The binder covered a largely helical surface of the bacterial flagellar biosynthesis regulator FlaF, where a hydrophobic patch around a phenylalanine lay among arginines, glutamines and smaller polar groups.

The target sequence was: MQTQVQAYQNTHKMVMSDREVEAAVLTKAALKLRDCQENWSRGGSNGMLDEALRYNQLVWSIFQAEITRKDHPMPVDLRQKVLTLSRFIDRRIFEVMAYPNAAKLDAVININLNLAAGLRGSPSGDVED

The binder, a nanobody, began as: EVQLVESGGGVVQPGGSLRLSCAASGSSFIILSSAWYRQAPGKQRELVALIFLGGGTESADSVKGRFTISRVNAKDTVYLQMNSLRPEDTALYYCYMLVLRGSDYSSYWGQGTLVTVSS

Here is the predicted structure of the unmutated complex.
Amino acid sequence: MQTQVQAYQNTHKMVMSDREVEAAVLTKAALKLRDCQENWSRGGSNGMLDEALRYNQLVWSIFQAEITRKDHPMPVDLRQKVLTLSRFIDRRIFEVMAYPNAAKLDAVININLNLAAGLRGSPSGDVED
Amino acid sequence: EVQLVESGGGVVQPGGSLRLSCAASGSSFIILSSAWYRQAPGKQRELVALIFLGGGTESADSVKGRFTISRVNAKDTVYLQMNSLRPEDTALYYCYMLVLRGSDYSSYWGQGTLVTVSS
């Protein structure tokens, strides 16, 4: 009874990797910003833009904290590339908070989607390069 | 609920210095990211400086080398050290924090503190 349920859960864990979770979160972060662009009003949308920006800040803050751990398995040069992206993302988000600008969201959306696509192309447990 | 209190603004002569502070108060929270913004009369609000969760900082080109953002986690306080002040730095300065509290992540803005640099 318990053994059959546990085997099912282990099988699903094997299919669903940490990279798949990360890719889904990045895709959600991008789509929240795209929804704001598609519903843009003068000076940005009311609460929709604020929520989308906060979600992106949360996601990238967690990535920054995770990849700066000394015991993180990612190679040092790859961690530096991700940190550089996170700093660009953070700066762009802070700039849009200063003055809403739909076009400035493009780079953030594209980075999130490209990183998500790259993660889906890398099987679980493997580190590129 | 988290509240932000800014202080340190005032009137200063060109070439002078000021240190702005933004203290967060409340229970059981973590500051994820922080920034200082400013808005002069008739101008757009602009980003002045930011500090990442990992402690790295950046300043806007217009203030680079003159303004430094810092954070003291034990006090839940973010500072802006402003040196070599110029009349064009006159503005209302705001702090911003993204705060994690349990599973809630919320943004907070200060009410602003006025900096006047008069020649």

All structures, and every verdict on how a change affected binding, were computed rather than measured. Numbering runs sequentially along each chain and follows no antibody scheme.

In the starting model, target Phe94 was surrounded by binder Ser33, Ala35, Tyr37, Leu47, Leu50 and Tyr96. The binder's CDR2 loop reached target Ser61, Arg87, Asp90 and Arg91, while CDR3 covered target Arg54, Tyr55, Gln57 and Leu58. Each step was made on, and compared with, the parent sequence, meaning the best design up to that point.

The first step, Ser33 to Thr in CDR1, scored far below the parent sequence. Serine had rested against target Phe94, and with threonine the binder could not be placed reliably. The hydroxyl was retained, which suggested sensitivity to the added methyl or to threonine's backbone preferences.

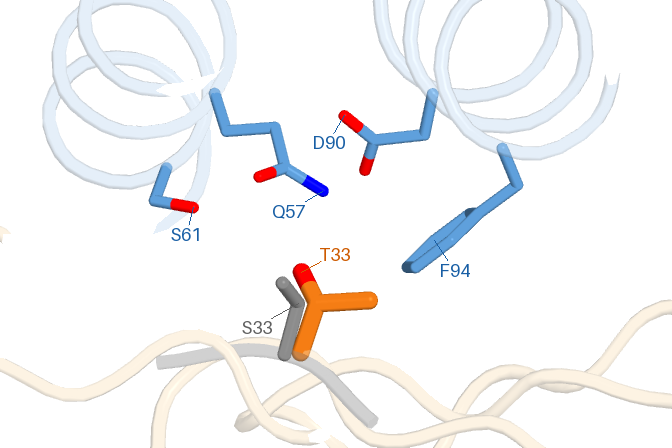
Binder Ser33 to Thr near target Asp90 and Phe94, with the old side chain gray, the new one orange and target residues blue. Each close-up shows one of several predicted models, with close polar atoms joined by dashes; the discussion ignores those that don't recur across predictions.

With Tyr105 to Phe in CDR3, predicted affinity fell sharply. The tyrosine had lain against target Arg54, Tyr55 and Leu58, but the variant gave no dependable complex. Since only the hydroxyl was removed, this partly charged surface may have preferred a ring with a polar tip.

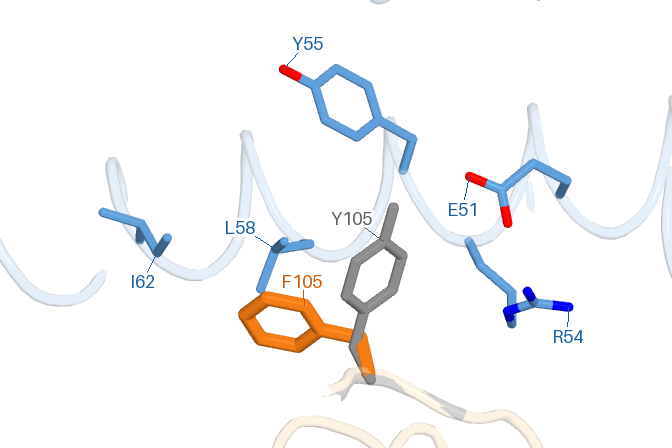
Binder Tyr105 to Phe beside target Glu51, Arg54, Tyr55 and Leu58.

Ala35 to Tyr in CDR1 was computed to be highly unfavorable. The alanine methyl had touched target Phe94, and no convincing arrangement emerged for its replacement. A phenol ring probably found too little room among the binder residues already gathered there.

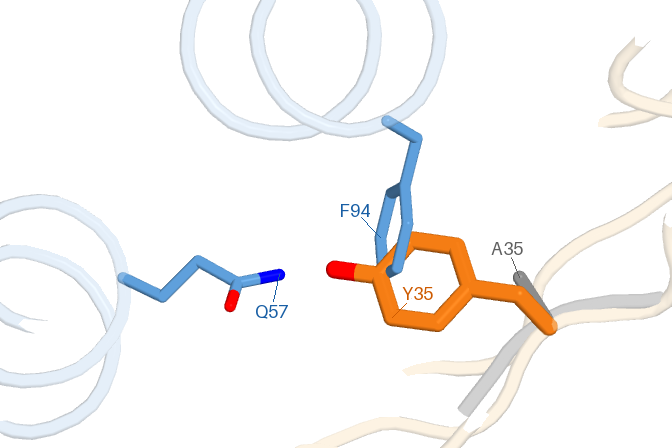
Binder Ala35 to Tyr with target Gln57 and Phe94.

Gly54 to Thr in CDR2 ranked better and entered the parent sequence. Glycine had only grazed target Gln64, whereas threonine settled against it. A small polar side chain plausibly supplied missing contact surface while remaining compatible with the glutamine amide.

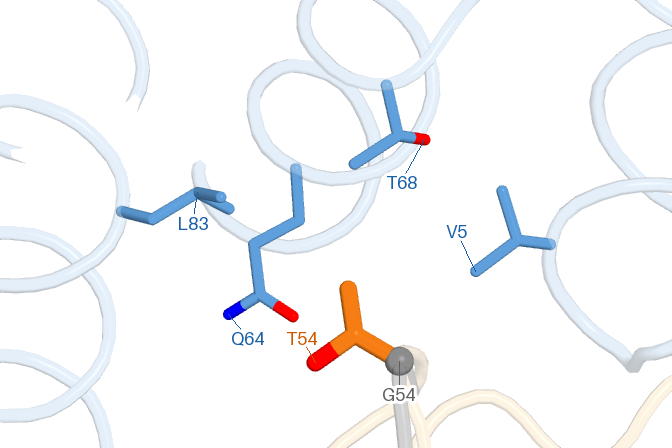
Binder Gly54 to Thr near target Gln64, Thr68 and Leu83.

Changing Ser33 to Ala lowered predicted affinity greatly. In place of a complex with serine against target Phe94, there was no well-defined binding mode. Removing an atom had now proved costly, as had adding one, so crowding alone could not explain this position.

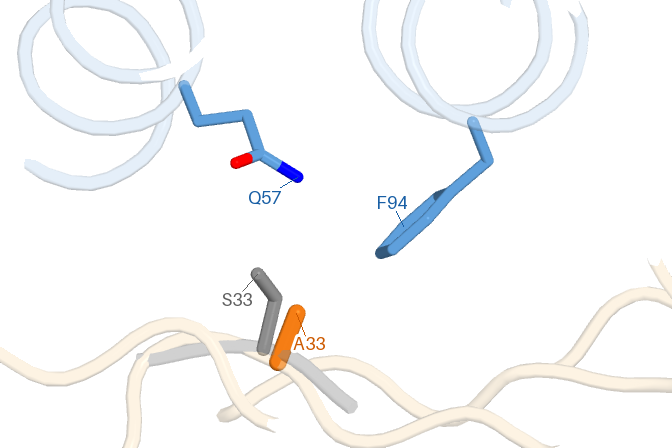
Binder Ser33 to Ala beside target Gln57 and Phe94.

The next step combined Ile30 to Glu, Glu58 to Asp, Tyr105 to Phe and Ser107 to Leu, across all three CDRs, and ranked far worse. Binder Ile30 had touched target Gln4, binder Glu58 had formed a salt bridge with target Arg91, and both CDR3 residues had met target Arg54. The variant's placement was uncertain. The phenylalanine, already unfavorable alone, was a suspect, but the four effects could not be separated.

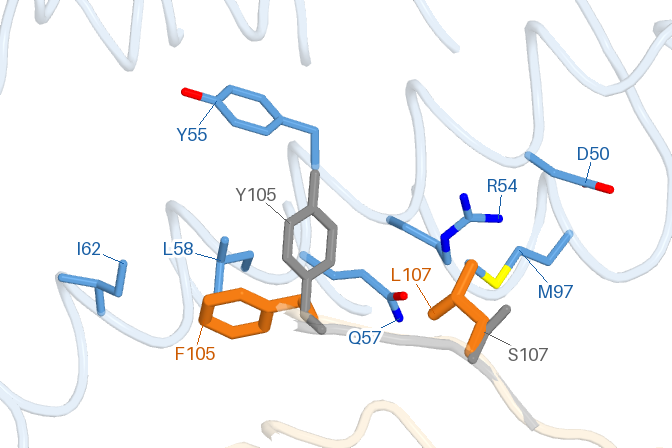
Binder Tyr105 to Phe and Ser107 to Leu near target Arg54, Tyr55 and Leu58.

Ser59 to Thr in CDR2, paired with Tyr105 to Phe, scored far below the parent sequence. Binder Ser59 had made no lasting contact, and the variant yielded no trustworthy interface. The result was consistent with a cost for losing the tyrosine hydroxyl, with no rescue by the threonine.

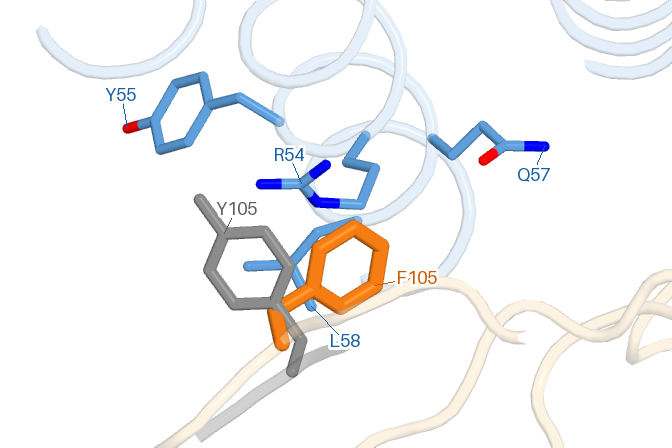
Binder Tyr105 to Phe with target Arg54, Tyr55, Gln57 and Leu58.

Ser34 to Trp in CDR1 ranked far worse. Serine had brushed target Phe94, but tryptophan found no consistent partner, and the binder docked differently. The large indole may have disturbed the binder's own structure next to the residues that held the target ring.

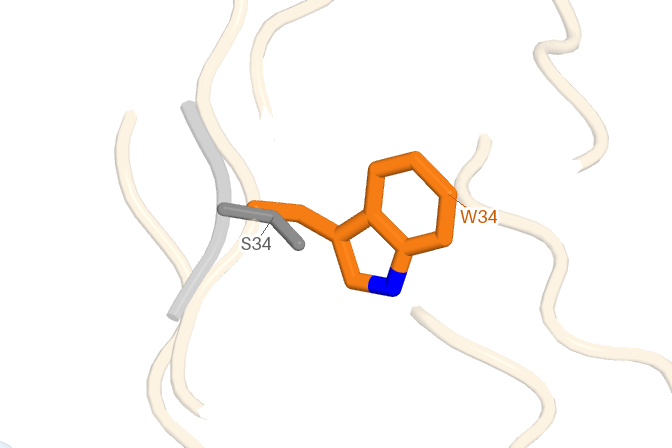
Binder Ser34 to Trp in close-up.

Ile30 to Leu and Leu32 to Gly in CDR1, together with Leu98 to Tyr and Tyr105 to Phe in CDR3, were computed to be unfavorable. The changed CDR1 residues lost target Gln4 and most of their contact with target Ser61. Binder Tyr98 kept target Gln57 but traded Arg54 for Leu58 and Ser61, while binder Phe105 retained only target Leu58. The whole binder shifted, gaining hydrogen bonds to target Asp90 and Arg54 but separating its Tyr37 from target Met97 and its Thr54 from target Gln64. The lost packing apparently outweighed the gains, though no single change could be blamed.

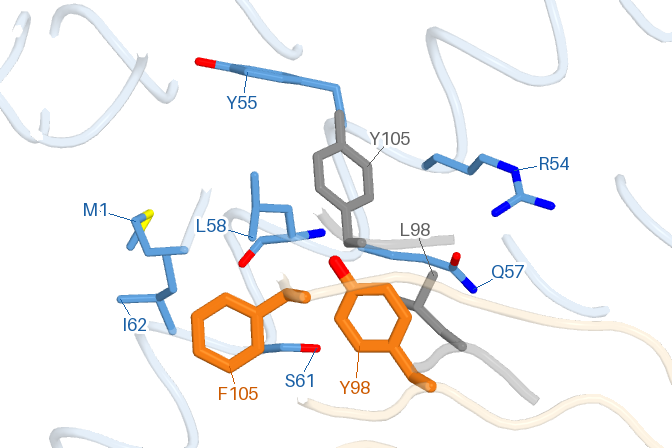
Binder Leu98 to Tyr and Tyr105 to Phe near target Arg54, Gln57, Leu58 and Ser61.

Glu58 to Gln in CDR2 left predicted affinity about level and was not kept. The salt bridge to target Arg91 became a hydrogen bond, suggesting that a neutral acceptor could serve this arginine about as well as the carboxylate had.

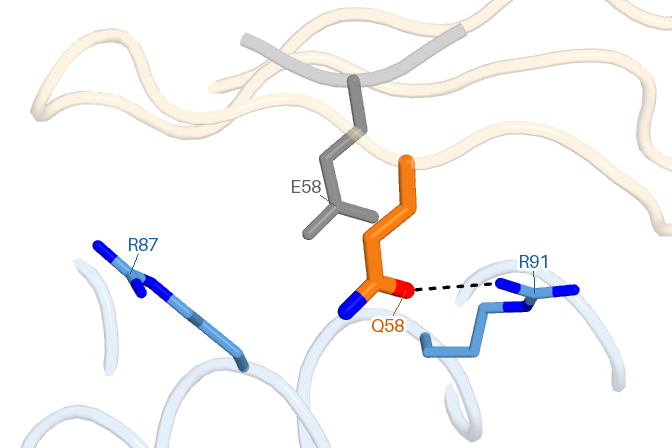
Binder Glu58 to Gln beside target Arg87 and Arg91.

Ser33 to Leu scored far below the parent sequence. A larger hydrophobic group might have seemed a natural replacement beside target Phe94, yet the binder found no reliable position. Local shape or loop conformation seemed to matter more here than hydrophobicity.

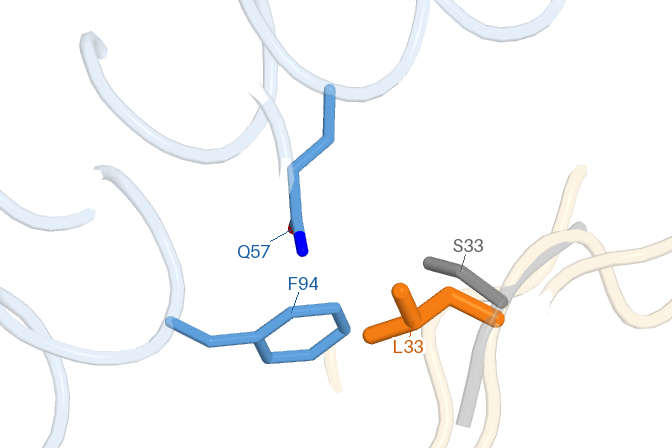
Binder Ser33 to Leu with target Gln57 and Phe94.

When Leu53 to Arg and Glu58 to Asp were made together in CDR2, predicted affinity rose, and both were carried forward. Leucine had simply touched target Ser61. Arginine hydrogen-bonded to that serine, extended its packing to target Gln64 and Ala65, and made a backbone hydrogen bond with Gln64, as suited a long, polar-tipped residue on a polar stretch of helix. The shorter aspartate kept the salt bridge to target Arg91 and also lay against it. Binder Ser59 gained a backbone hydrogen bond to the same arginine, while binder Ser33 eased away from target Phe94. Either change, or both, could have supplied the benefit.

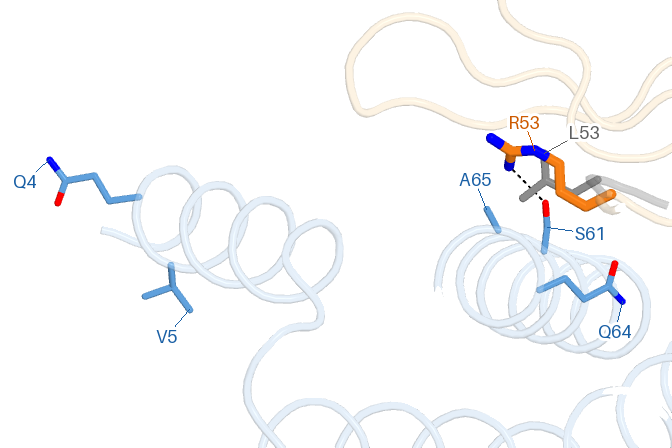
Binder Leu53 to Arg near target Ser61, Gln64 and Ala65.

A step joining Ala35 to Val, Leu50 to Thr, Phe52 to Leu and Tyr105 to Trp was computed to be strongly unfavorable. Binder Ala35 and Leu50 had flanked target Phe94, and binder Phe52 had covered target Arg87 and Asp90. In this parent sequence, binder Tyr105 also hydrogen-bonded to target Glu51, a possible role for its hydroxyl. With all three CDRs altered and no credible complex to inspect, the cause remained unresolved.

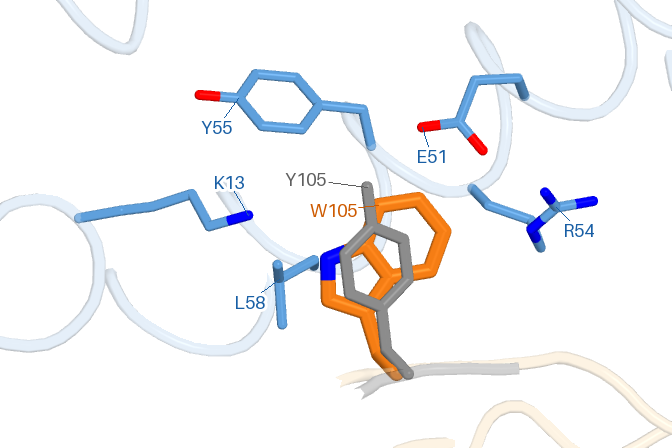
Binder Tyr105 to Trp beside target Glu51, Arg54, Tyr55 and Leu58.

Ser28 to Thr and Ser33 to Pro in CDR1, with Phe52 to Ser and Gly56 to Ser in CDR2, scored above the parent sequence, and all four were adopted. Proline fitted against target Gln57 and Phe94, which serine had by then only skimmed, and neighboring binder Leu32 gained contact with target Ser61. Binder Ser52 gave up the ring's packing for light contact with target Gln64 and Asp90, binder Ser56 just reached target Arg87, and position 28 stayed out of the interface. Binder Arg53 lost both hydrogen bonds. Proline's constrained ring may have shaped CDR1 in a way that threonine, alanine and leucine could not, but its contribution was not isolated.

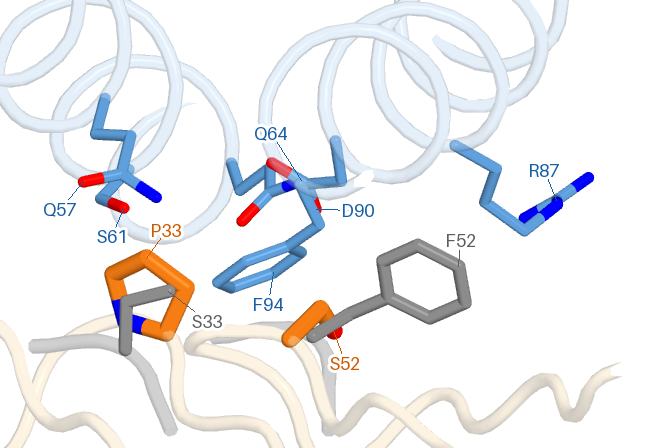
Binder Ser33 to Pro and Phe52 to Ser among target Gln57, Arg87, Asp90 and Phe94.

Predicted affinity fell steeply with Leu50 to Arg in CDR2. Leucine had nestled against target Asp90, Arg91 and Phe94, whereas arginine held no stable contact. The binder moved, breaking the hydrogen bonds from its Arg45 to the backbone of target Met97 and Ala98, and pulling its Thr54 off target Gln64. A long cation was probably ill suited to an enclosed site beside another arginine.

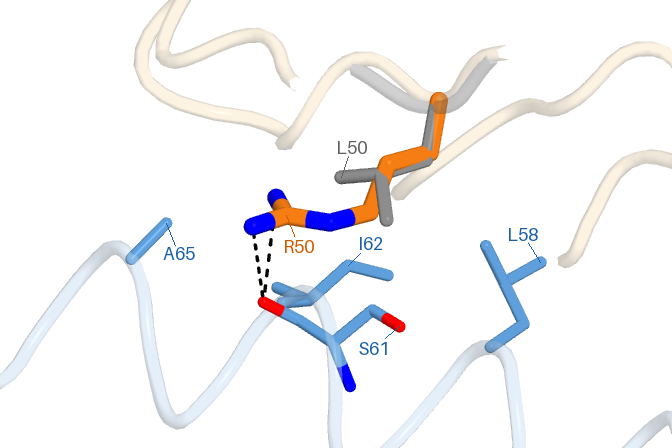
Binder Leu50 to Arg with target Leu58, Ser61, Ile62 and Ala65.

Thr54 to Asn ranked about equal to the parent sequence, so threonine stayed. Both residues lay against target Gln64, suggesting that either modest polar side chain would serve. New hydrogen bonds from binder Ser52 to target Asp90 and from the binder's Arg53 backbone to target Gln64 brought no clear computed advantage.

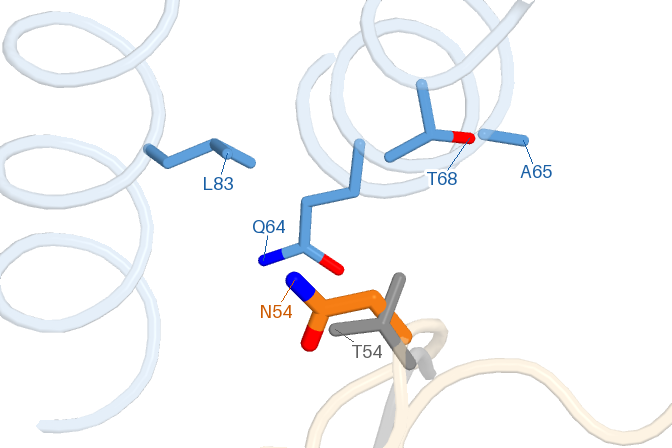
Binder Thr54 to Asn near target Gln64, Ala65 and Thr68.

Ser34 to Arg scored far below the parent sequence. Old and new residues alike made only glancing contact with target Phe94, although the binder shifted. The direct contacts did not explain the loss.

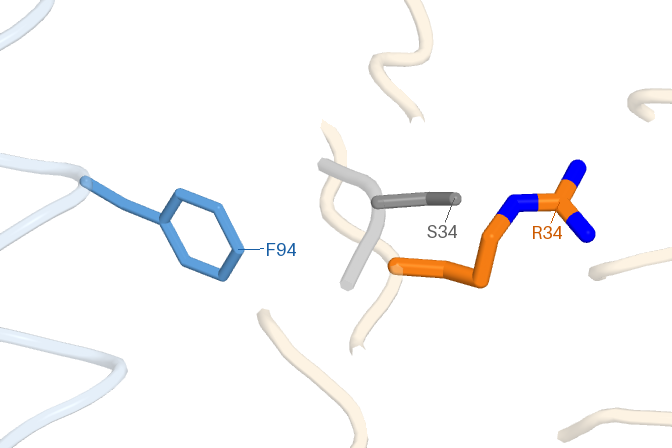
Binder Ser34 to Arg beside target Phe94.

The best design carried Ser28 to Thr, Ser33 to Pro, Phe52 to Ser, Leu53 to Arg, Gly54 to Thr, Gly56 to Ser and Glu58 to Asp. It ranked far better than the start, and its interface was predicted with confidence.

Its sequence was: EVQLVESGGGVVQPGGSLRLSCAASGSTFIILPSAWYRQAPGKQRELVALISRTGSTDSADSVKGRFTISRVNAKDTVYLQMNSLRPEDTALYYCYMLVLRGSDYSSYWGQGTLVTVSS

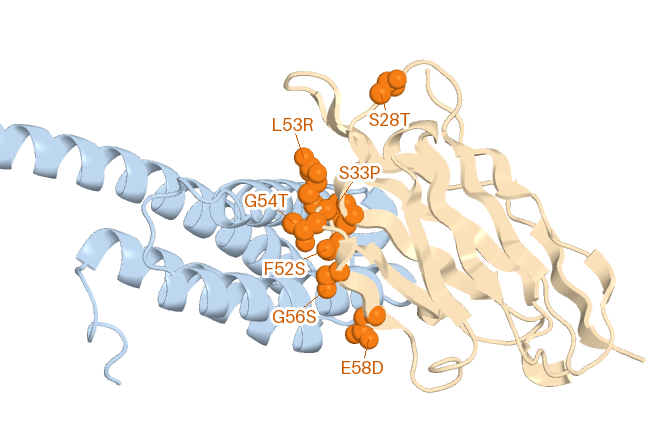
The whole final complex, with the target pale blue, the binder pale orange and side chains that differ from the start as orange spheres.

Overall, the predictions favored a close, mostly hydrophobic enclosure for target Phe94, built from binder Pro33, a small Ala35, the leucines at 47 and 50, and the tyrosines at 37 and 96. Hydrogen bonds bordered it, from binder Tyr37 and Arg45 to the target backbone and from binder Tyr96 to target Gln57. Over target Arg54 and Leu58, the favored CDR3 kept Leu98 and Tyr105, hydroxyl included.

In CDR2 the predictions favored polar partners: an acid or amide at binder position 58 for target Arg91, threonine or asparagine at position 54 for target Gln64, and, in combination with Asp58, arginine at position 53 over target Ser61 and Ala65. They disfavored bulky residues at binder positions 34 and 35, arginine at 50, phenylalanine at 105, and threonine, alanine or leucine at 33.